Nanobody design against the Flavonifractor peptidoglycan binding-like domain-containing protein

Target sequence: MYDWTPIPPGGRSAALQPAQAMFLELSQVLNGPQPGPVDGRHSGTSIQNVLWLQRMLGQAQTGVLDGPLFFRLAHLHRLCRRCGGT

Starting nanobody, numbered sequentially along the chain: EVQLVESGGGLVQPGGSLRLSCAASGVTVSTAAVGWFRQAPGKGREFVATHQIGGGIERTNYADSVKGRFTISRDNAGNSVYLQMNSLRAEDTAVYYCLFNELIVRDGMEVRRYWGQGTQVTVSS

Predicted starting complex, target first:
């Protein structure tokens, strides 16, 4: 379980990498998310994916990845693994 | 109620072309990830192609066996998805199914998959 200091746009954190990996997998099965690097850098596609998730959840579109949002992302990722098989 | 209706299948000679269509109702093509799968007799359902839009950018993915020969597209105005199949081979013989993946965020998150009934493609001399 990662200690969730919020990661703002332009930030860098190893804790971002699990989120980036989840967005990459979601980008293979959902409309909206984009494939991007899993590198811990919160720029480019990483920011756009967080904004997409915030918009889908009806939240303020800050681009900041925090603990509550990470939890929602993980939940969505689990739902897609259960539906994303053949 | 969601309905996906495939059409455009048929009998064609090797090297020929077909265009499959998938007309959707009860789900909006523009908001869904869409794709095509196929199932040959006695085999499992096999991935063929997907089309997604994210950040205003189209992305397509194809099974290696169809790359360069098949093209997936969508028509948002007509609420339809297409599969253009060129240079057909005997091994492309299968029932082809369209697939829609929809994320619904209304009272919690839900991901739903919808399949069409299928259209037969037969490639034979």
């Amino acid at each position: 379980m990662y200690d969730w200091t919020p990661i703002p746009p332009g930030g860098r954190s190893a804790a971002l990498q699990p989120a980036q990996a989840m967005f990459l997998e979601l980008s293979q099965v959902l409309n909206g998310p984009q494939p991007g690097p899993v590198d811990g850098r919160h720029s480019g596609t990483s920011i756009q994916n967080v904004l997409w998730l915030q918009r889908m959840l009806g939240q303020a579109q800050t681009g900041v990845l925090d603990g509550p949002l990470f939890f929602r992302l993980a939940h969505l990722h689990r739902l897609c693994r259960r539906c994303g098989g053949t | 109620e969601v309905q996906l209706v495939e059409s455009g299948g048929g009998l064609v000679q090797p090297g020929g072309s077909l265009r499959l269509s998938c007309a959707a109702s009860g789900v909006t093509v523009s908001t869904a990830a869409v794709g095509w799968f196929r199932q040959a007799p006695g085999k499992g359902r096999e991935f063929v192609a997907t089309h997604q839009i994210g950040g205003g950018i189209e992305r397509t993915n194809y099974a290696d066996s169809v790359k360069g020969r098949f093209t997936i597209s969508r028509d948002n105005a007509g609420n339809s998805v297409y599969l253009q199949m060129n240079s057909l081979r005997a091994e492309d013989t299968a029932v082809y199914y369209c697939l829609f993946n929809e994320l619904i965020v209304r009272d919690g998150m839900e991901v739903r998959r919808y399949w069409g009934q299928g259209t037969q493609v037969t490639v034979s001399s």

All structures and binding effects here were computed, so experiments might tell a different story.

Step 1. The replacements p.Ala32Leu in CDR1 and p.Val105Ser in CDR3 had a strongly negative predicted effect. Val105 had rested against the target's Met56 and Leu57, while Ala32 only grazed its Asn31. A polar serine may suit that greasy patch poorly, but the variant could not be placed reliably, so the cause remained uncertain. The starting design stayed the parent.

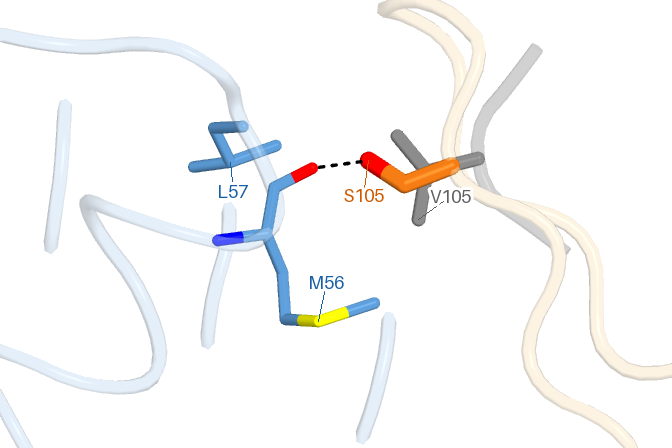
The p.Val105Ser replacement near Met56 and Leu57, with the old side chain gray, the new one orange and target residues blue. The close-ups each come from a single predicted structure, whose polar contacts are dashed; a bond that most other predictions lack is treated as absent in the text.

Step 2. With p.Val29Ile in CDR1 and p.Met109Leu in CDR3, the predicted effect was strongly negative. The binder's Val29 had no lasting contact, whereas Met109 lay against the target's helical residues Leu57, Arg72, His75 and Leu76. Branched leucine may have fitted less well, though again no dependable binding geometry emerged. Both were dropped.

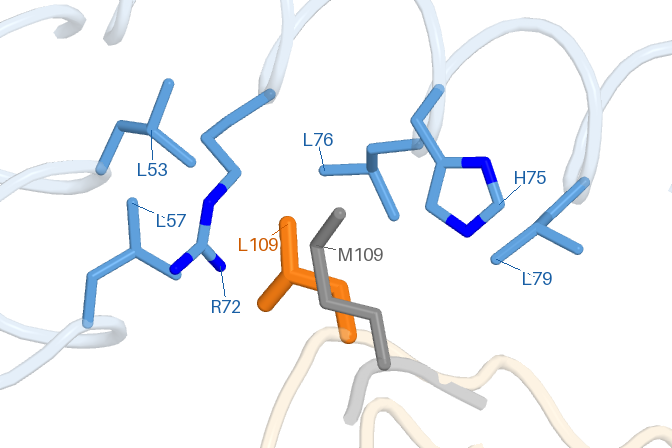
The p.Met109Leu replacement near target Leu57, Arg72, His75 and Leu76.

Step 3. Combining p.Ile53Ser in CDR2 with p.Leu99Arg in CDR3 gave a positive predicted effect. Ser53 kept isoleucine's backbone hydrogen bonds to the target's loop residues Asn31 and Gly32. Leu99 had made no consistent contact, but the longer Arg99 reached the target's terminal Thr86 and hydrogen-bonded to its backbone. That link may have helped, although the replacements were not tested separately. Both entered the parent.

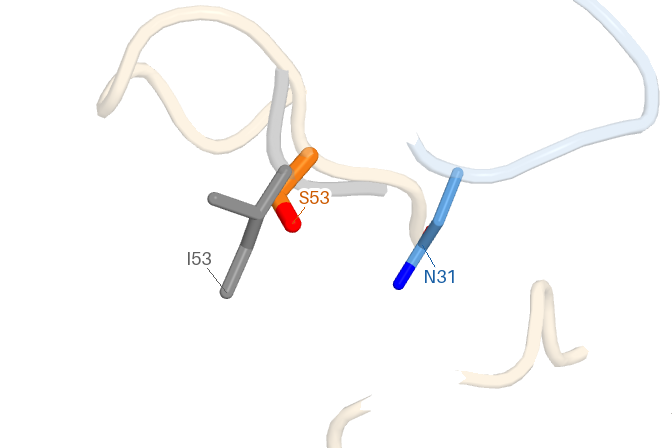
The p.Ile53Ser replacement beside target Asn31.

Step 4. For p.Ala33Gly in CDR1 with p.Met109Phe and p.Val111Ile in CDR3, the predicted effect was positive. Gly33 gave up alanine's contact with target Leu30. Phe109 gained the target's Leu53 and lost His75, while Ile111 added Leu76 and Leu79 to valine's contact with Cys80. Fuller coverage of these nonpolar helix surfaces plausibly helped, without any one replacement earning the credit. All three were carried forward.

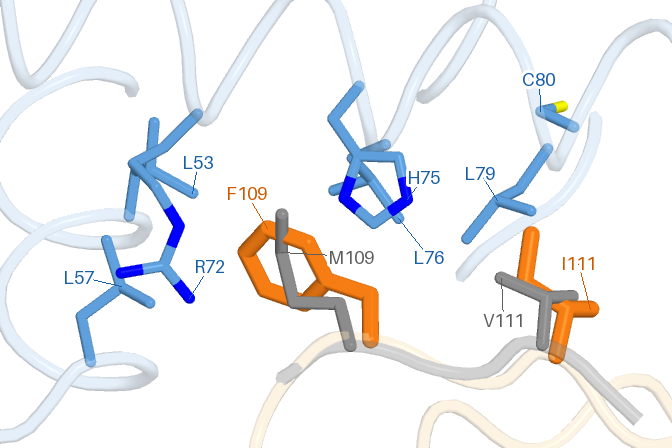
The p.Met109Phe and p.Val111Ile replacements among target Leu53, Leu57, Leu76, Leu79 and Cys80.

Step 5. The predicted effect of p.Leu103Ile, in CDR3, was strongly negative. Both side chains met the target's Leu30, Trp52 and Met56, so the contacts did not explain the loss. Isoleucine branches closer to the backbone, which may have strained the loop or spoiled a close fit. Leu103 stayed.

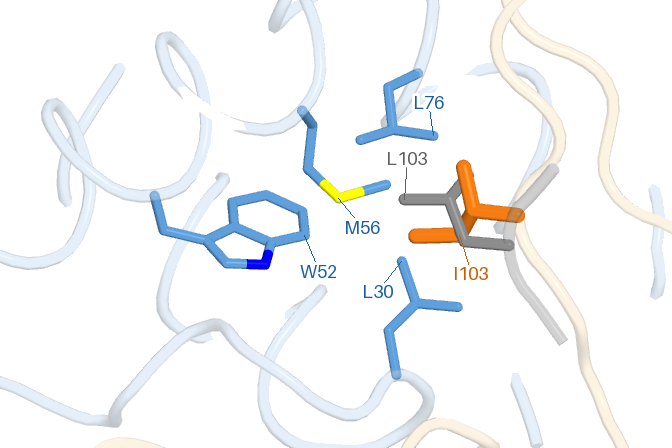
The p.Leu103Ile replacement against target Leu30, Trp52 and Met56.

Step 6. Introducing p.Ala32His in CDR1 had a negative predicted effect. Like alanine, histidine only brushed target Asn31, leaving no evident cause at the interface. Ala32 was retained.

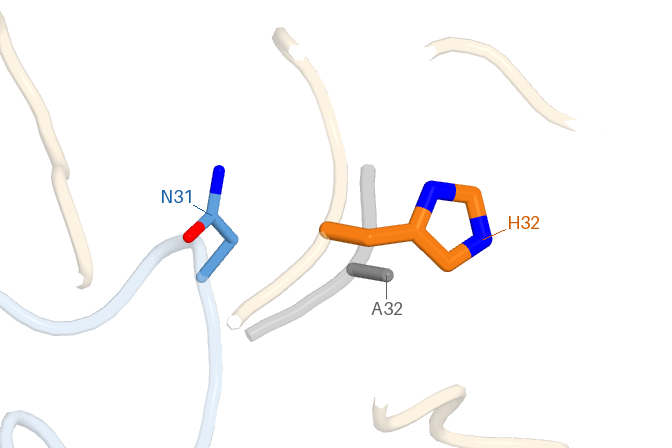
The p.Ala32His replacement near target Asn31.

Step 7. Together, p.Ser53Lys and p.Gly55Asp in CDR2 and p.Gly108Asp in CDR3 produced a negative predicted effect. In the current parent, Ser53 also hydrogen-bonded to target Asn31 through its side chain, and lysine kept only the backbone bonds. Asp55 stayed marginal, while Asp108 gained a hydrogen bond to target His75. Losing the serine bond or the glycines' flexibility may have outweighed that gain. None was kept.

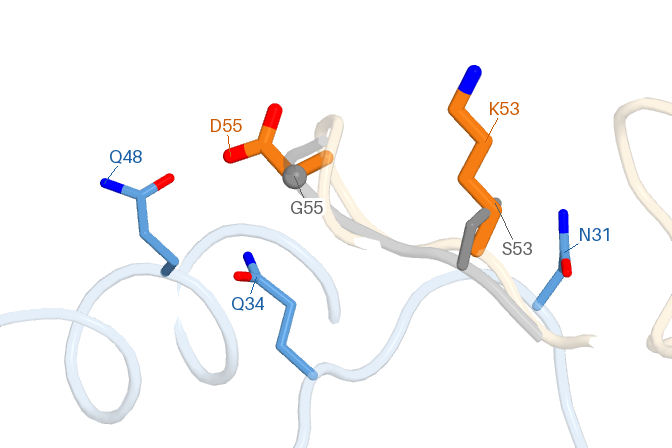
The p.Ser53Lys and p.Gly55Asp replacements near target Asn31, Gln34 and Gln48.

Step 8. A strongly negative predicted effect followed p.Phe109Ile and p.Arg113Lys, both in CDR3. Ile109 picked up the target's Leu79 but let go of Leu53 and Arg72. Arg113 had hydrogen-bonded to the backbone of target Cys83 and Thr86, whereas lysine held only Cys83. Either the missing ring or the missing guanidinium group, which can bridge carbonyls, could have mattered. The parent was unchanged.

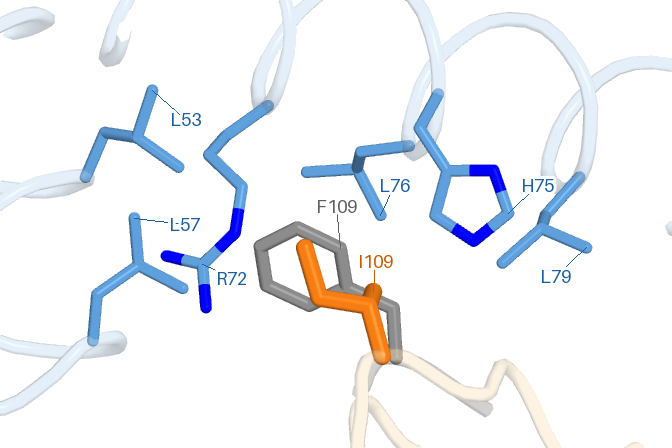
The p.Phe109Ile replacement near target Leu53, Leu57, Arg72 and Leu79.

Step 9. For p.Thr31Asn in CDR1, the predicted effect was neutral. Either residue merely skimmed the target's Asn31, consistent with a peripheral position that tolerated a small polar exchange. Thr31 remained.

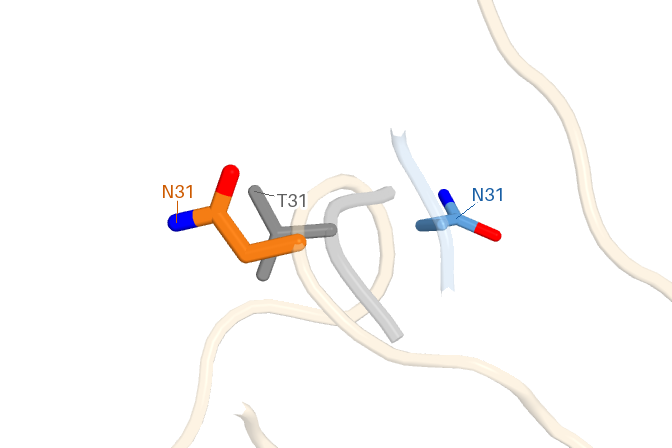
The binder's p.Thr31Asn replacement near the target's Asn31.

Step 10. The CDR2 replacement p.Arg59Phe had a strongly positive predicted effect. Arginine had hydrogen-bonded to target Ser27 and touched Gln28 and Pro35. Phenylalanine instead lay against Gln34 and Pro35, and the binder's Gln52 regained a bond to the backbone of target Ser27. Aromatic rings pack well against proline, which probably suited this loop better than a flexible, charged chain. Phe59 joined the parent.

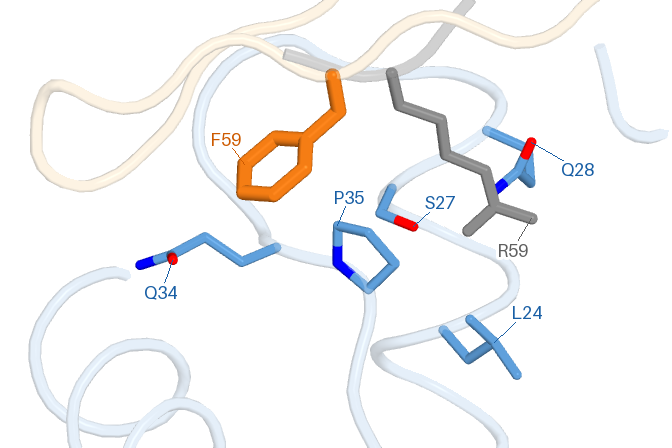
The p.Arg59Phe replacement beside target Ser27, Gln28, Gln34 and Pro35.

Step 11. Pairing p.Phe109His with p.Ile111Met in CDR3 gave a strongly negative predicted effect. In the parent, Phe109 spanned the target's Leu53, Leu57, Arg72, His75 and Leu76, but the smaller, more polar histidine retained only Leu57. Met111 lost target Leu76 and Leu79. Uncovering this hydrophobic surface was a likely cause, and neither replacement was adopted.

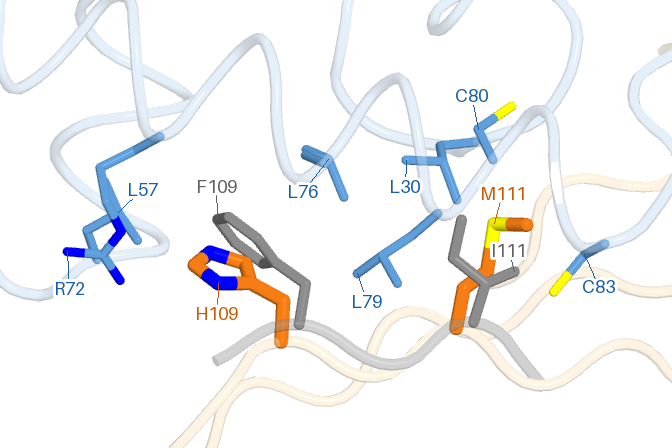
The p.Phe109His and p.Ile111Met replacements near target Leu57, Leu76, Leu79 and Cys80.

Step 12. When p.Phe59His in CDR2 accompanied p.Phe109Ile in CDR3, the predicted effect was negative. His59 kept target Pro35 but lost Gln34, and it bonded to the Ser27 backbone while the binder's Gln52 ceased to. Ile109 reached only target Leu57 and Leu79. A traded hydrogen bond apparently could not offset the reduced packing, and both phenylalanines stayed.

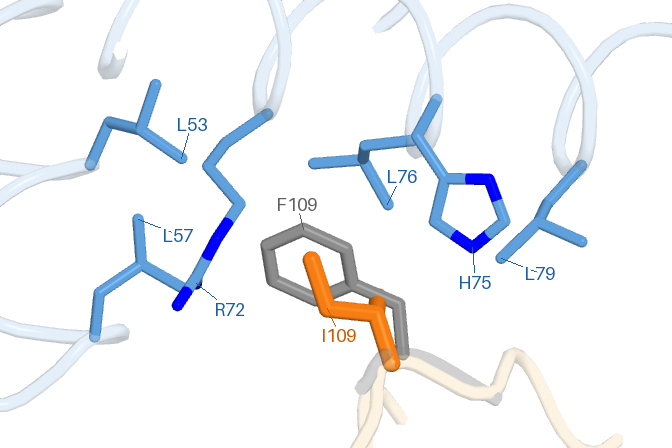
The p.Phe109Ile replacement among target Leu53, Leu57, Leu76 and Leu79.

Step 13. The predicted effect of p.Ser53Tyr with p.Gly55Thr, both in CDR2, was strongly negative. Tyr53 leaned on target Asn31 but lacked serine's side-chain bond to it. Thr55 gained a backbone hydrogen bond to target Gln34, while the binder's Gln52 lost its bond to Ser27. The added bulk may have shifted CDR2 against the target loop. Both were discarded.

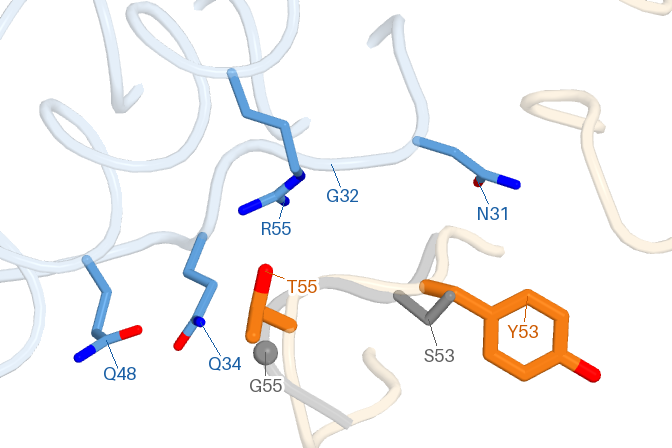
The p.Ser53Tyr and p.Gly55Thr replacements near target Asn31, Gly32 and Gln34.

Step 14. Next came p.Ser53Leu in CDR2 and p.Phe109Ile in CDR3, with a strongly negative predicted effect. The binder's Leu53 preserved the backbone bonds but had no hydroxyl to offer target Asn31, and Ile109 again met only target Leu57 and Leu79. The loss was larger than in step 12, which shared Ile109, hinting that serine mattered. The parent stood.

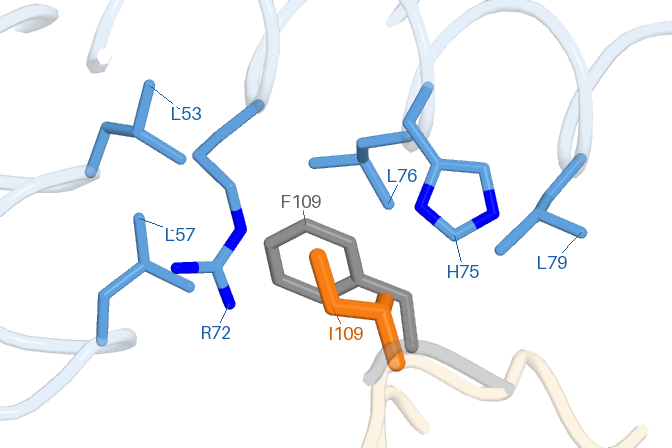
The p.Phe109Ile replacement facing target Leu57, Arg72, His75 and Leu79.

Step 15. For p.Gln52Leu and p.Phe59Asp in CDR2 with p.Ile111Phe in CDR3, the predicted effect was strongly negative. Leu52 made nonpolar contacts but lost glutamine's bond to the backbone of target Ser27. Asp59 hardly reached target Pro35, and Phe111 gained target Val29 while losing Leu76 and Leu79. Any of these losses could have contributed, and all three replacements were set aside.

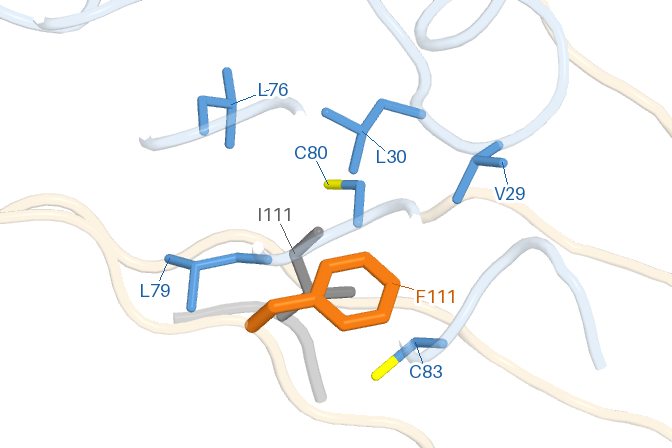
The p.Ile111Phe replacement near target Val29, Leu30, Leu76, Leu79 and Cys80.

Step 16. With p.Ser30Thr in CDR1 and p.Phe59Tyr in CDR2, the predicted effect was essentially neutral. Thr30 kept the backbone bond to target Asn31. Tyr59 preserved the packing on target Gln34 and Pro35 and added a hydrogen bond to Gln34, suggesting that the ring mattered more than the hydroxyl. Neither was carried forward.

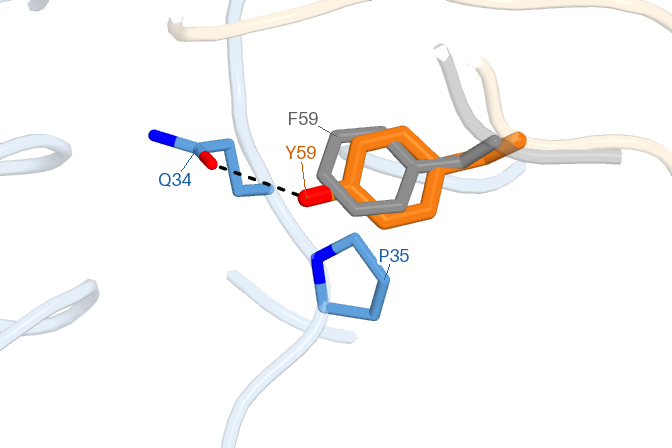
The p.Phe59Tyr replacement against target Gln34 and Pro35.

Step 17. Restoring starting residues through p.Phe59Arg in CDR2 and p.Phe109Met in CDR3 had a strongly negative predicted effect. Arg59 bonded to the backbone of target Ser27 and Pro33 but left Gln34, and the binder's Gln52 lost its Ser27 bond. Met109 no longer reached target Leu53. This agreed with step 10, though it did not isolate position 109. The parent was kept.

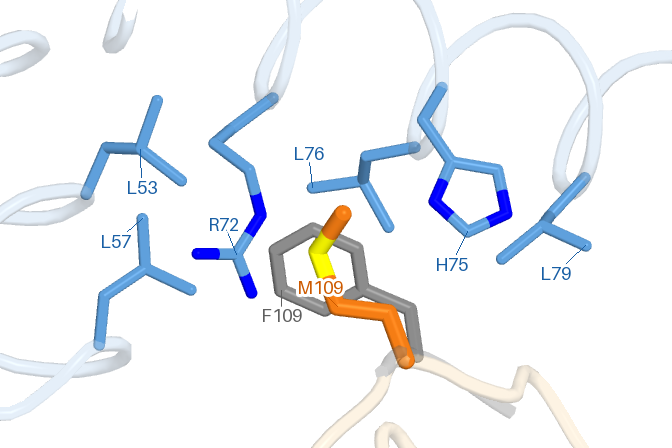
The p.Phe109Met replacement near target Leu53, Leu57, Arg72, His75 and Leu76.

The best design was the parent formed in step 10, carrying p.Ala33Gly, p.Ile53Ser, p.Arg59Phe, p.Leu99Arg, p.Met109Phe and p.Val111Ile. Its interface was modelled with confidence, and the overall predicted effect relative to the start was strongly positive.

Final sequence: EVQLVESGGGLVQPGGSLRLSCAASGVTVSTAGVGWFRQAPGKGREFVATHQSGGGIEFTNYADSVKGRFTISRDNAGNSVYLQMNSLRAEDTAVYYCRFNELIVRDGFEIRRYWGQGTQVTVSS

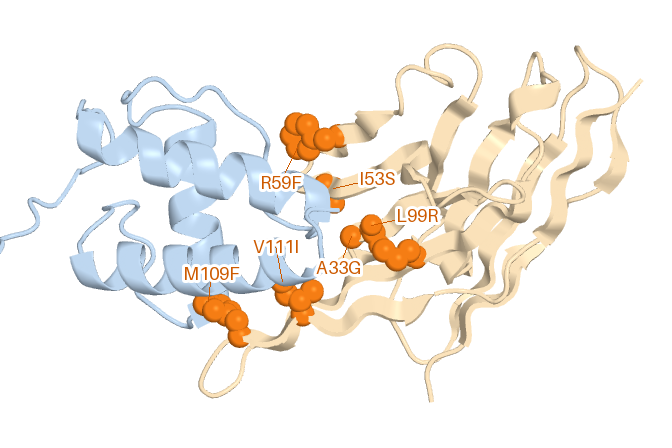
The final complex, with the target pale blue, the binder pale orange and side chains differing from the start as orange spheres.

On the target's helices, the predictions favored well-fitted hydrophobic side chains from CDR3: leucine at 103 against Leu30 and Trp52, valine at 105 against Met56, phenylalanine at 109 across Leu53, Leu57 and Leu76, and isoleucine at 111 against Leu76, Leu79 and Cys80. Arginines at binder positions 99 and 113 held the backbone near the target's C-terminus.

Along the target's Ser27 to Pro35 stretch, they favored phenylalanine or tyrosine at binder position 59 over Pro35, glutamine at 52 to bond with Ser27, and a small serine at 53 to bond with Asn31.

The predictions argued against isoleucine at 103, histidine at 32 and arginine at 59. Variants with bulky residues at 53, or without phenylalanine at 109 or isoleucine at 111, also fared worse than the parents that had serine, phenylalanine and isoleucine there, although that evidence came from combined replacements. An extra hydrogen bond was no guarantee of a predicted gain, especially when nonpolar packing was lost with it.